Nanobody recognition of a bacterial arsenate reductase family protein

The target is an arsenate reductase family protein from bacteria.

Target sequence: MKVVIFYEKPGCCTNAKQKAALREAGCSVIERDILHNGMSESDLASFFVNLPVEKWFNMSAPQIKNAEINPKTLDAATAMALLMQNPILIRRPLMIISKRKLCGFNQWFVQRLLKTELSAKVPIYCTHLEIETSAIAK

Starting nanobody, numbered sequentially along the chain: QVQLVESGGGLVQSGDSLRLSCTASGRTVSNYVLGWYRQAPGKRRELVADIDEIGDTKYADSVKGRFTISRDNTKDTVYLQMNSLKPEDTAVYYCNAHDYFDNVDYWGKGTQVTVSS

Backbone model:
Amino acid sequence: MKVVIFYEKPGCCTNAKQKAALREAGCSVIERDILHNGMSESDLASFFVNLPVEKWFNMSAPQIKNAEINPKTLDAATAMALLMQNPILIRRPLMIISKRKLCGFNQWFVQRLLKTELSAKVPIYCTHLEIETSAIAK
Amino acid sequence: QVQLVESGGGLVQSGDSLRLSCTASGRTVSNYVLGWYRQAPGKRRELVADIDEIGDTKYADSVKGRFTISRDNTKDTVYLQMNSLKPEDTAVYYCNAHDYFDNVDYWGKGTQVTVSS
């Protein structure tokens, strides 16, 4: 049985569907509240390895939708400070699967790590986001 | 935009070895999962092998022990070393780069590998 540590916003429908898919696949899901996560800067940064700064953000957050914050213009130090101060800005979920730290839910990659298929197409975001699925071309 | 160019295909005899290369241009693919797929006439395209950004590999059962995937991020290149080739390995081999953050695939045009008995 694989254990998944799952940092979520409690009450988020999309996170609930993601957790349900993981449990149906046989995972034990340990839930953490991302808004009260207790992580240090170094803990949080470990989920963002090799990601450009704009990918660290929950683009559905009000501060981003109203253009108060533009992740594309931020340097890493400023971005980290914003995420530490206001965790709603963090892209969800953050996960640990098989010791691998992930930022966001990608069904293809999750299935690769688990070596099993998830039973349903699982949503990636809680709001309007086009899901680009590149199936293996015929 | 990423462009992938395969090379190294050809006609070989059963038992021979062949090395495929695929080089990406347009942007670096160091954070992508790189892979090789193949399609024989009348068959579906199937995964042969892939390698993620930290070097973790996955192989189709039919090629385990015979094929080896590797990558060189300084050259944005992925390789497939194919040993002990069989006629059943005859196919067009396609390079793939998968950006799992944006769920986007890029594909090469393919290179023919033909293994005669």
């Amino acid at each position: 049985m694989k254990v998944v540590i799952f940092y979520e916003k409690p009450g988020c429908c999309t996170n609930a569907k993601q957790k349900a898919a993981l449990r149906e696949a046989g995972c034990s899901v340990i839930e953490r509240d991302i808004l009260h996560n207790g992580m240090s800067e170094s803990d949080l940064a470990s989920f963002f390895v090799n990601l450009p700064v704009e990918k660290w953000f929950n683009m559905s957050a009000p501060q981003i939708k109203n253009a108060e914050i533009n992740p594309k213009t931020l340097d890493a130090a400023t971005a980290m400070a914003l995420l530490m101060q206001n965790p709603i800005l963090i892209r969800r979920p953050l996960m640990i699967i098989s010791k691998r730290k992930l930022c966001g839910f990608n069904q293809w990659f999750v299935q690769r790590l688990l070596k099993t298929e998830l039973s349903a197409k699982v949503p990636i975001y809680c709001t309007h986001l086009e899901i680009e699925t590149s199936a293996i071309a015929k | 935009q990423v462009q992938l160019v395969e090379s190294g295909g050809g006609l070989v005899q059963s038992g021979d070895s062949l090395r495929l290369s695929c080089t990406a241009s347009g942007r670096t693919v160091s954070n992508y999962v790189l892979g090789w797929y193949r399609q024989a006439p009348g068959k579906r395209r199937e995964l042969v092998a892939d390698i993620d950004e930290i070097g973790d590999t996955k192989y189709a059962d039919s090629v385990k022990g015979r094929f080896t995937i590797s990558r060189d991020n300084t050259k944005d290149t992925v390789y497939l070393q194919m040993n002990s080739l069989k006629p059943e390995d005859t196919a067009v081999y396609y390079c793939n780069a998968h950006d799992y953050f944006d769920n986007v695939d890029y594909w090469g045009k393919g290179t023919q590998v033909t293994v005669s008995s």

All structures and outcomes here are computed predictions, not laboratory measurements.

1. The first mutant changes aspartate 52 to tryptophan and isoleucine 54 to glutamate, both in the nanobody's CDR2. It is a poorer predicted binder than the starting design, which remains the reference. In the reference, Asp52 forms salt bridges with the target's Arg100 and Arg112, and Ile54 packs against Arg100. The mutant has no reliable pose. Losing a carboxylate that serves both arginines is a plausible cause, but the two mutations cannot be judged separately.

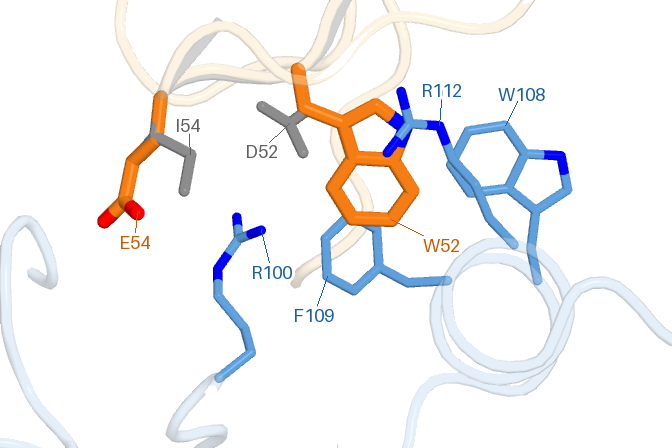
Aspartate 52 to tryptophan and isoleucine 54 to glutamate, overlaid on the reference pose near target Arg100, Trp108, Phe109 and Arg112, with old side chains gray, new ones orange and target residues blue. Each close-up shows one of several predicted models, with close polar atoms joined by dashes; the text counts only contacts that most of the models share.

2. Changing lysine 58 to isoleucine in CDR2 strengthens the modelled interaction. Lys58 only grazes the target's Arg112, whereas Ile58 packs against it. The mutation probably helps by removing a positive charge beside the arginine and offering it a nonpolar surface instead. This mutant becomes the reference.

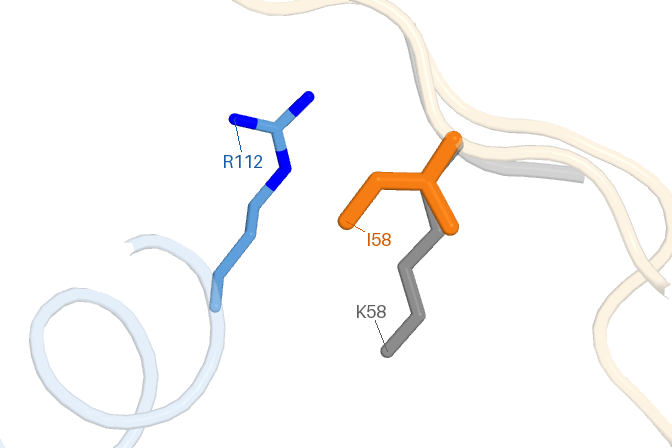
Lysine 58 to isoleucine, with target Arg112.

3. Aspartate 56 to asparagine, also in CDR2, gives a much poorer predicted binder and is dropped. Asp56 holds the target's Arg112 through a salt bridge and a backbone hydrogen bond. Asparagine is nearly the same size but neutral, and with it the complex cannot be placed with confidence. This suggests that negative charge matters here.

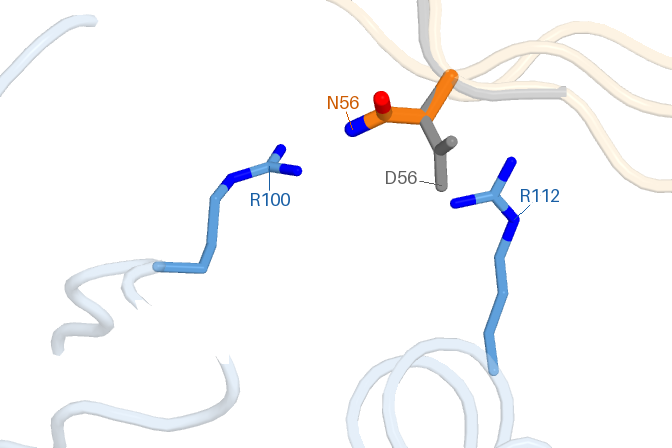
Aspartate 56 to asparagine, overlaid on the reference pose near target Arg100 and Arg112.

4. The next mutant combines aspartate 56 to leucine with tyrosine 100 to aspartate in CDR3. The modelled interaction becomes far weaker, and the reference stands. Leucine cannot reproduce the salt bridge to the target's Arg112, while aspartate is an unlikely substitute for a tyrosine that rests on the target's Trp108 and Phe109. No dependable pose emerges. Since mutant 3 suffers heavily from a change at position 56 alone, the cost of the nanobody's Asp100 is unknown.

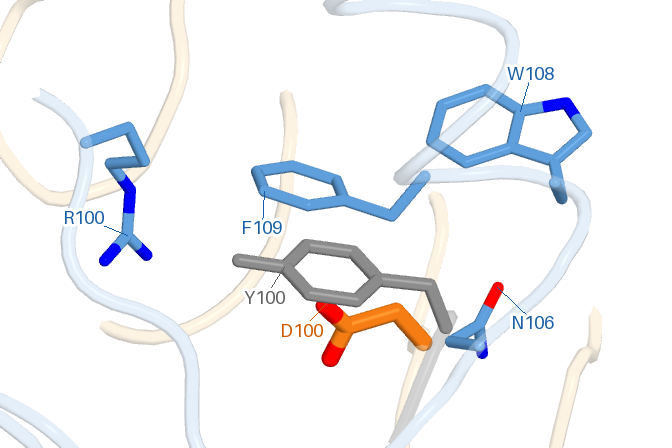
Tyrosine 100 to aspartate, with target Arg100, Asn106, Trp108 and Phe109.

5. With aspartate 50 changed to asparagine in CDR2, the nanobody is a poorer predicted binder. Asp50 packs against the target's Arg112 and forms a salt bridge with it; Asn50 manages only a hydrogen bond. A neutral partner apparently compensates the arginine less well than a charged one, and the aspartate stays.

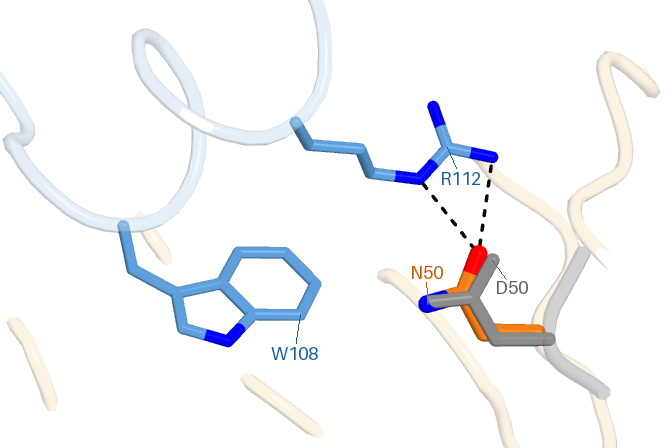
Aspartate 50 to asparagine, with target Trp108 and Arg112.

6. Tyrosine 100 to serine, in CDR3, weakens the modelled interaction and is not kept. Serine preserves the backbone hydrogen bond to the target's Asn106 and some packing on Phe109, but does not reach Trp108. A small polar side chain is probably a poor cover for this aromatic surface.

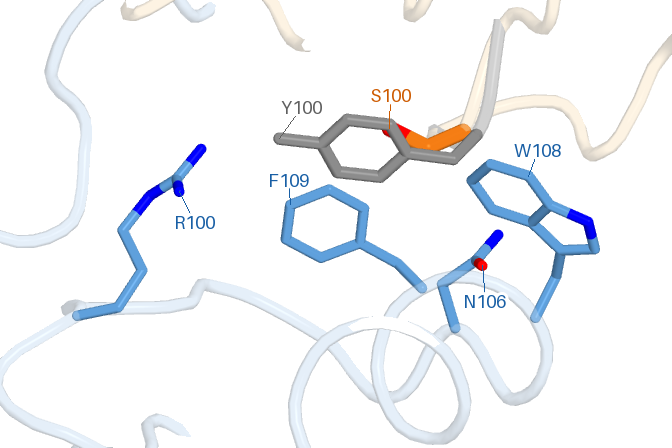
Tyrosine 100 to serine, with target Arg100, Asn106, Trp108 and Phe109.

7. Aspartate 52 to phenylalanine makes a far poorer predicted binder, so the reference is unchanged. The CDR2 carboxylate that bridges the target's Arg100 and Arg112 gives way to a bulky neutral ring, and the pose becomes uncertain. Together with mutant 1, this suggests that an aromatic group cannot stand in for the small acid.

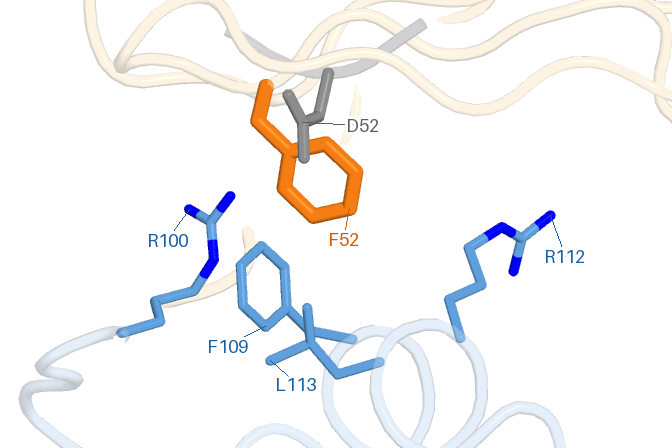
Aspartate 52 to phenylalanine, with target Arg100, Phe109, Arg112 and Leu113.

8. When isoleucine 58 is changed to phenylalanine, the modelled interaction gets weaker. Ile58 packs against the target's Arg112, but the ring makes only glancing contact, as the original lysine does. Hydrophobicity alone therefore seems insufficient at this CDR2 position, and the branched aliphatic shape appears to fit better. Isoleucine is retained.

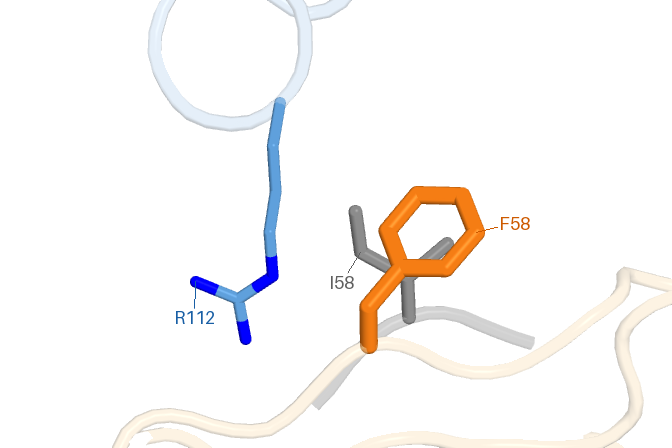
Isoleucine 58 to phenylalanine, with target Arg112.

9. Tyrosine 100 to valine yields a better predicted binder. Val100 keeps the backbone hydrogen bond to the target's Asn106 and packs against Asn106 and Phe109. Elsewhere, the nanobody's His98 gains a hydrogen bond to Asn106, while its Asn31 stops packing on the target's Asn50. Valine gives up Trp108 just as serine does, so that loss cannot by itself explain mutant 6. A compact nonpolar side chain may simply seat CDR3 more snugly. This mutant is the new reference.

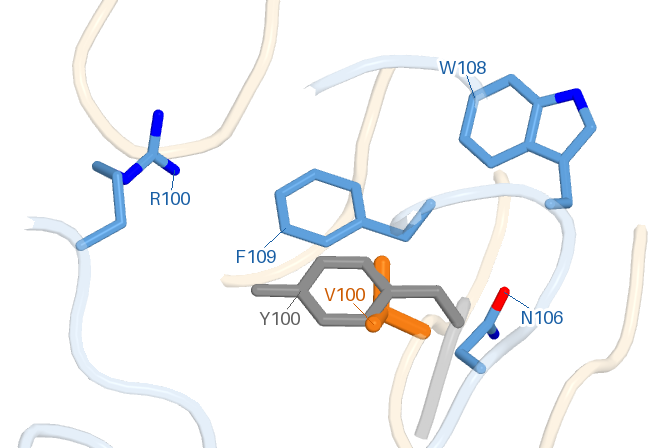
Tyrosine 100 to valine, with target Arg100, Asn106, Trp108 and Phe109.

10. Two CDR3 side chains are lengthened together, aspartate 99 to glutamate and asparagine 103 to glutamine. The result is a poorer predicted binder, and neither is adopted. Both original residues brush the target's Asn106. Gln103 now packs against it, but Glu99 makes no lasting contact, and the nanobody's His98 loses its hydrogen bond to Asn106. The added length may disturb the loop, though either mutation could be responsible.

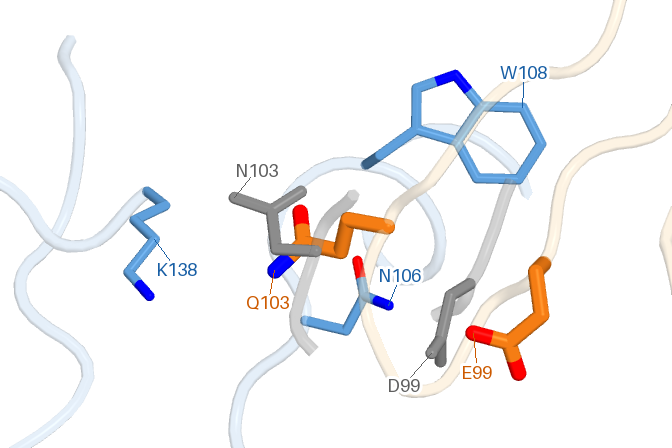
Asparagine 103 to glutamine and aspartate 99 to glutamate, with target Asn106, Trp108 and Lys138.

11. Aspartate 50 to tryptophan greatly weakens the modelled interaction and is discarded. Tryptophan cannot make the salt bridge from CDR2 to the target's Arg112, and no trustworthy pose is found. Asparagine at least keeps a hydrogen bond here, so bulk probably adds to the cost of losing the charge.

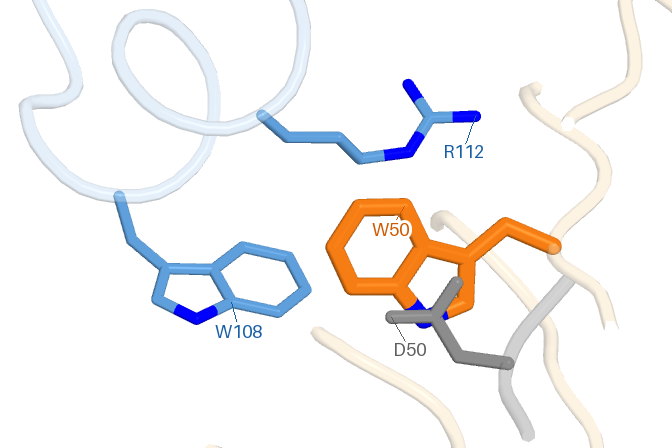
Aspartate 50 to tryptophan, with target Trp108 and Arg112.

12. Phenylalanine 101 to tyrosine and aspartate 105 to alanine, both in CDR3, together give a better predicted binder and are carried forward. Like Phe101, Tyr101 makes a backbone hydrogen bond to the target's Arg91. It also packs against the target's Leu51 and Cys103 and hydrogen-bonds to the backbone of Val49, a likely use of its added hydroxyl. Position 105 has no steady contact before or after. Other nanobody residues shift: Val33 packs on Arg112, Asp99 gains a backbone hydrogen bond to Asn106, and Asp102 forms a salt bridge with Arg91. Meanwhile Asp56 loses its salt bridge to Arg112, and His98 and Val100 lose their hydrogen bond and packing, respectively, with Asn106. Tyrosine offers the more visible explanation, but neither mutation is tested alone.

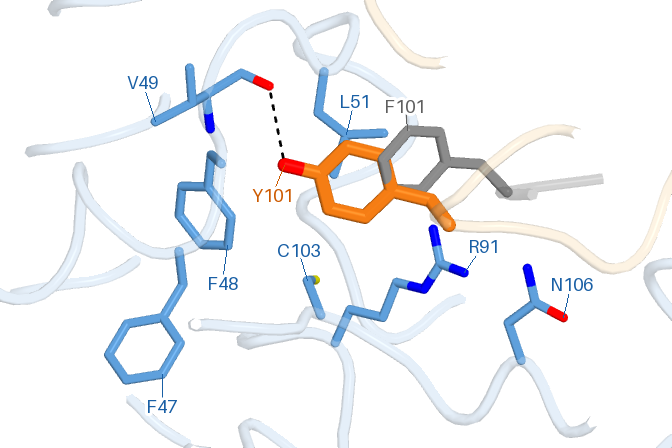
Phenylalanine 101 to tyrosine, with target Phe47, Phe48, Val49, Leu51, Arg91, Cys103 and Asn106.

13. Isoleucine 51 to arginine in CDR2, paired with valine 104 to isoleucine in CDR3, leaves the modelled interaction essentially unchanged. Either residue at position 51 only skims the target's Arg112, and position 104 makes no persistent contact. Both side chains probably lie outside the working interface, which would explain why an added positive charge is tolerated. The reference is kept.

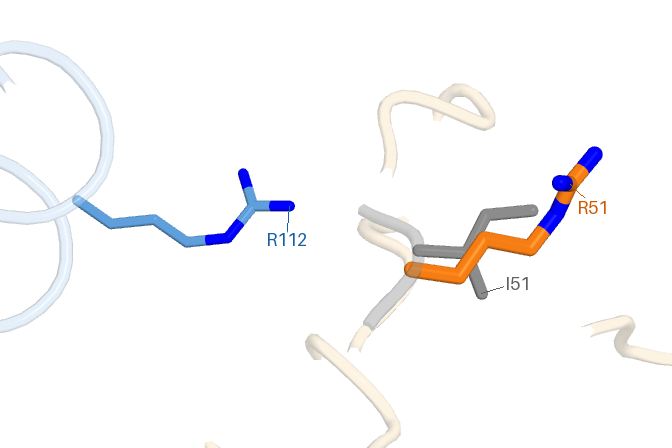
Isoleucine 51 to arginine, with target Arg112.

14. Changing asparagine 103 to threonine in CDR3 produces a much poorer predicted binder, which is set aside. Asn103 lightly touches the target's Asn106 and Trp108; threonine lightly touches Asn106 and Ile124. These marginal contacts do not explain so large an effect. The nanobody's Asp50 gains packing on Arg112, but its Tyr101 loses the target's Cys103 and its Asp102 loses the salt bridge to Arg91, hinting that the asparagine supports the loop's shape.

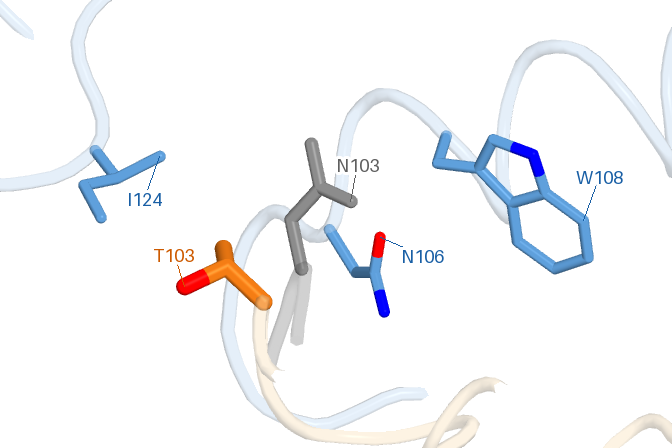
Asparagine 103 to threonine, with target Asn106, Trp108 and Ile124.

15. Asparagine 103 to leucine makes the modelled interaction far weaker, and the reference holds. Leu103 packs against the target's Asn106 and Ile124, making more direct contact than asparagine does, and the nanobody's Asp50 again gains packing on Arg112. Yet Tyr101 once more loses the target's Cys103. Extra contact at this position may come at the expense of how the rest of CDR3 sits.

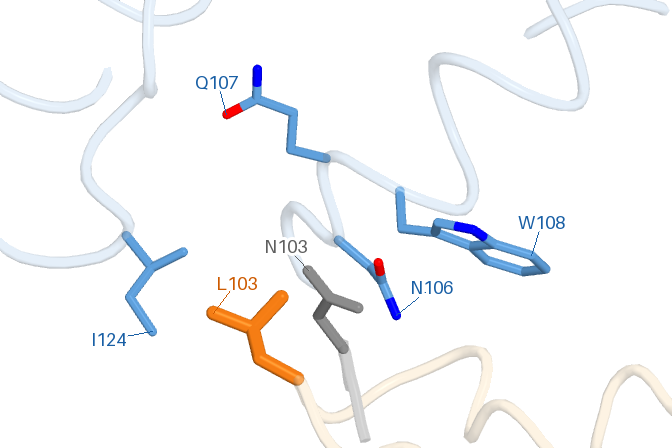
Asparagine 103 to leucine, with target Asn106, Gln107, Trp108 and Ile124.

The best design is mutant 12, which carries lysine 58 to isoleucine, tyrosine 100 to valine, phenylalanine 101 to tyrosine and aspartate 105 to alanine. It is a far better predicted binder than the starting nanobody, and its interface is modelled with confidence.

Final sequence: QVQLVESGGGLVQSGDSLRLSCTASGRTVSNYVLGWYRQAPGKRRELVADIDEIGDTIYADSVKGRFTISRDNTKDTVYLQMNSLKPEDTAVYYCNAHDVYDNVAYWGKGTQVTVSS

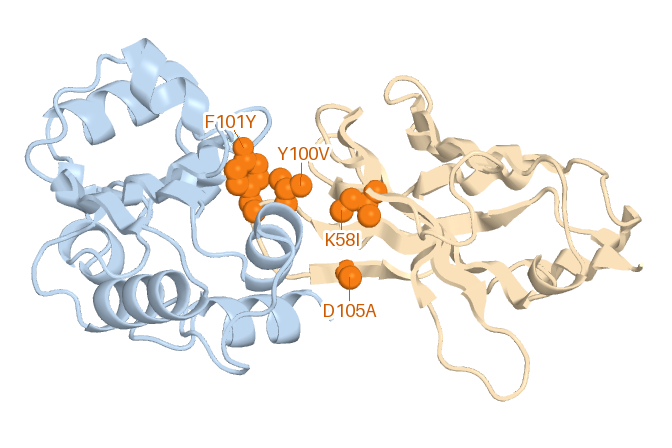
The whole final complex, with the target pale blue, the nanobody pale orange and the side chains that differ from the start as orange spheres.

The predictions favor an acidic CDR2 facing the target's Arg100 and Arg112. Asp50, Asp52 and Glu53 supply the salt bridges, while Ile54 and Ile58 pack against the arginines. Asp56 is also preferred, although only its backbone hydrogen bond persists in the final model. Neutral or bulky replacements at nanobody positions 50, 52 and 56 are disfavored, as are lysine and phenylalanine at 58.

Against the target's Trp108 and Phe109, the modelled interface uses Val33, His98 and a compact nonpolar residue at position 100, where valine outperforms tyrosine and serine. CDR3 backbone groups hydrogen-bond to the target's Asn106, and Asp102 pairs with its Lys55 and Arg91. Tyr101, favored in combination with Ala105, provides a ring for the target's Leu51 and Cys103 and a hydrogen bond to the Val49 backbone. Finally, the predictions favor keeping the nanobody's Asn103 over threonine or leucine, despite how little of the target it touches.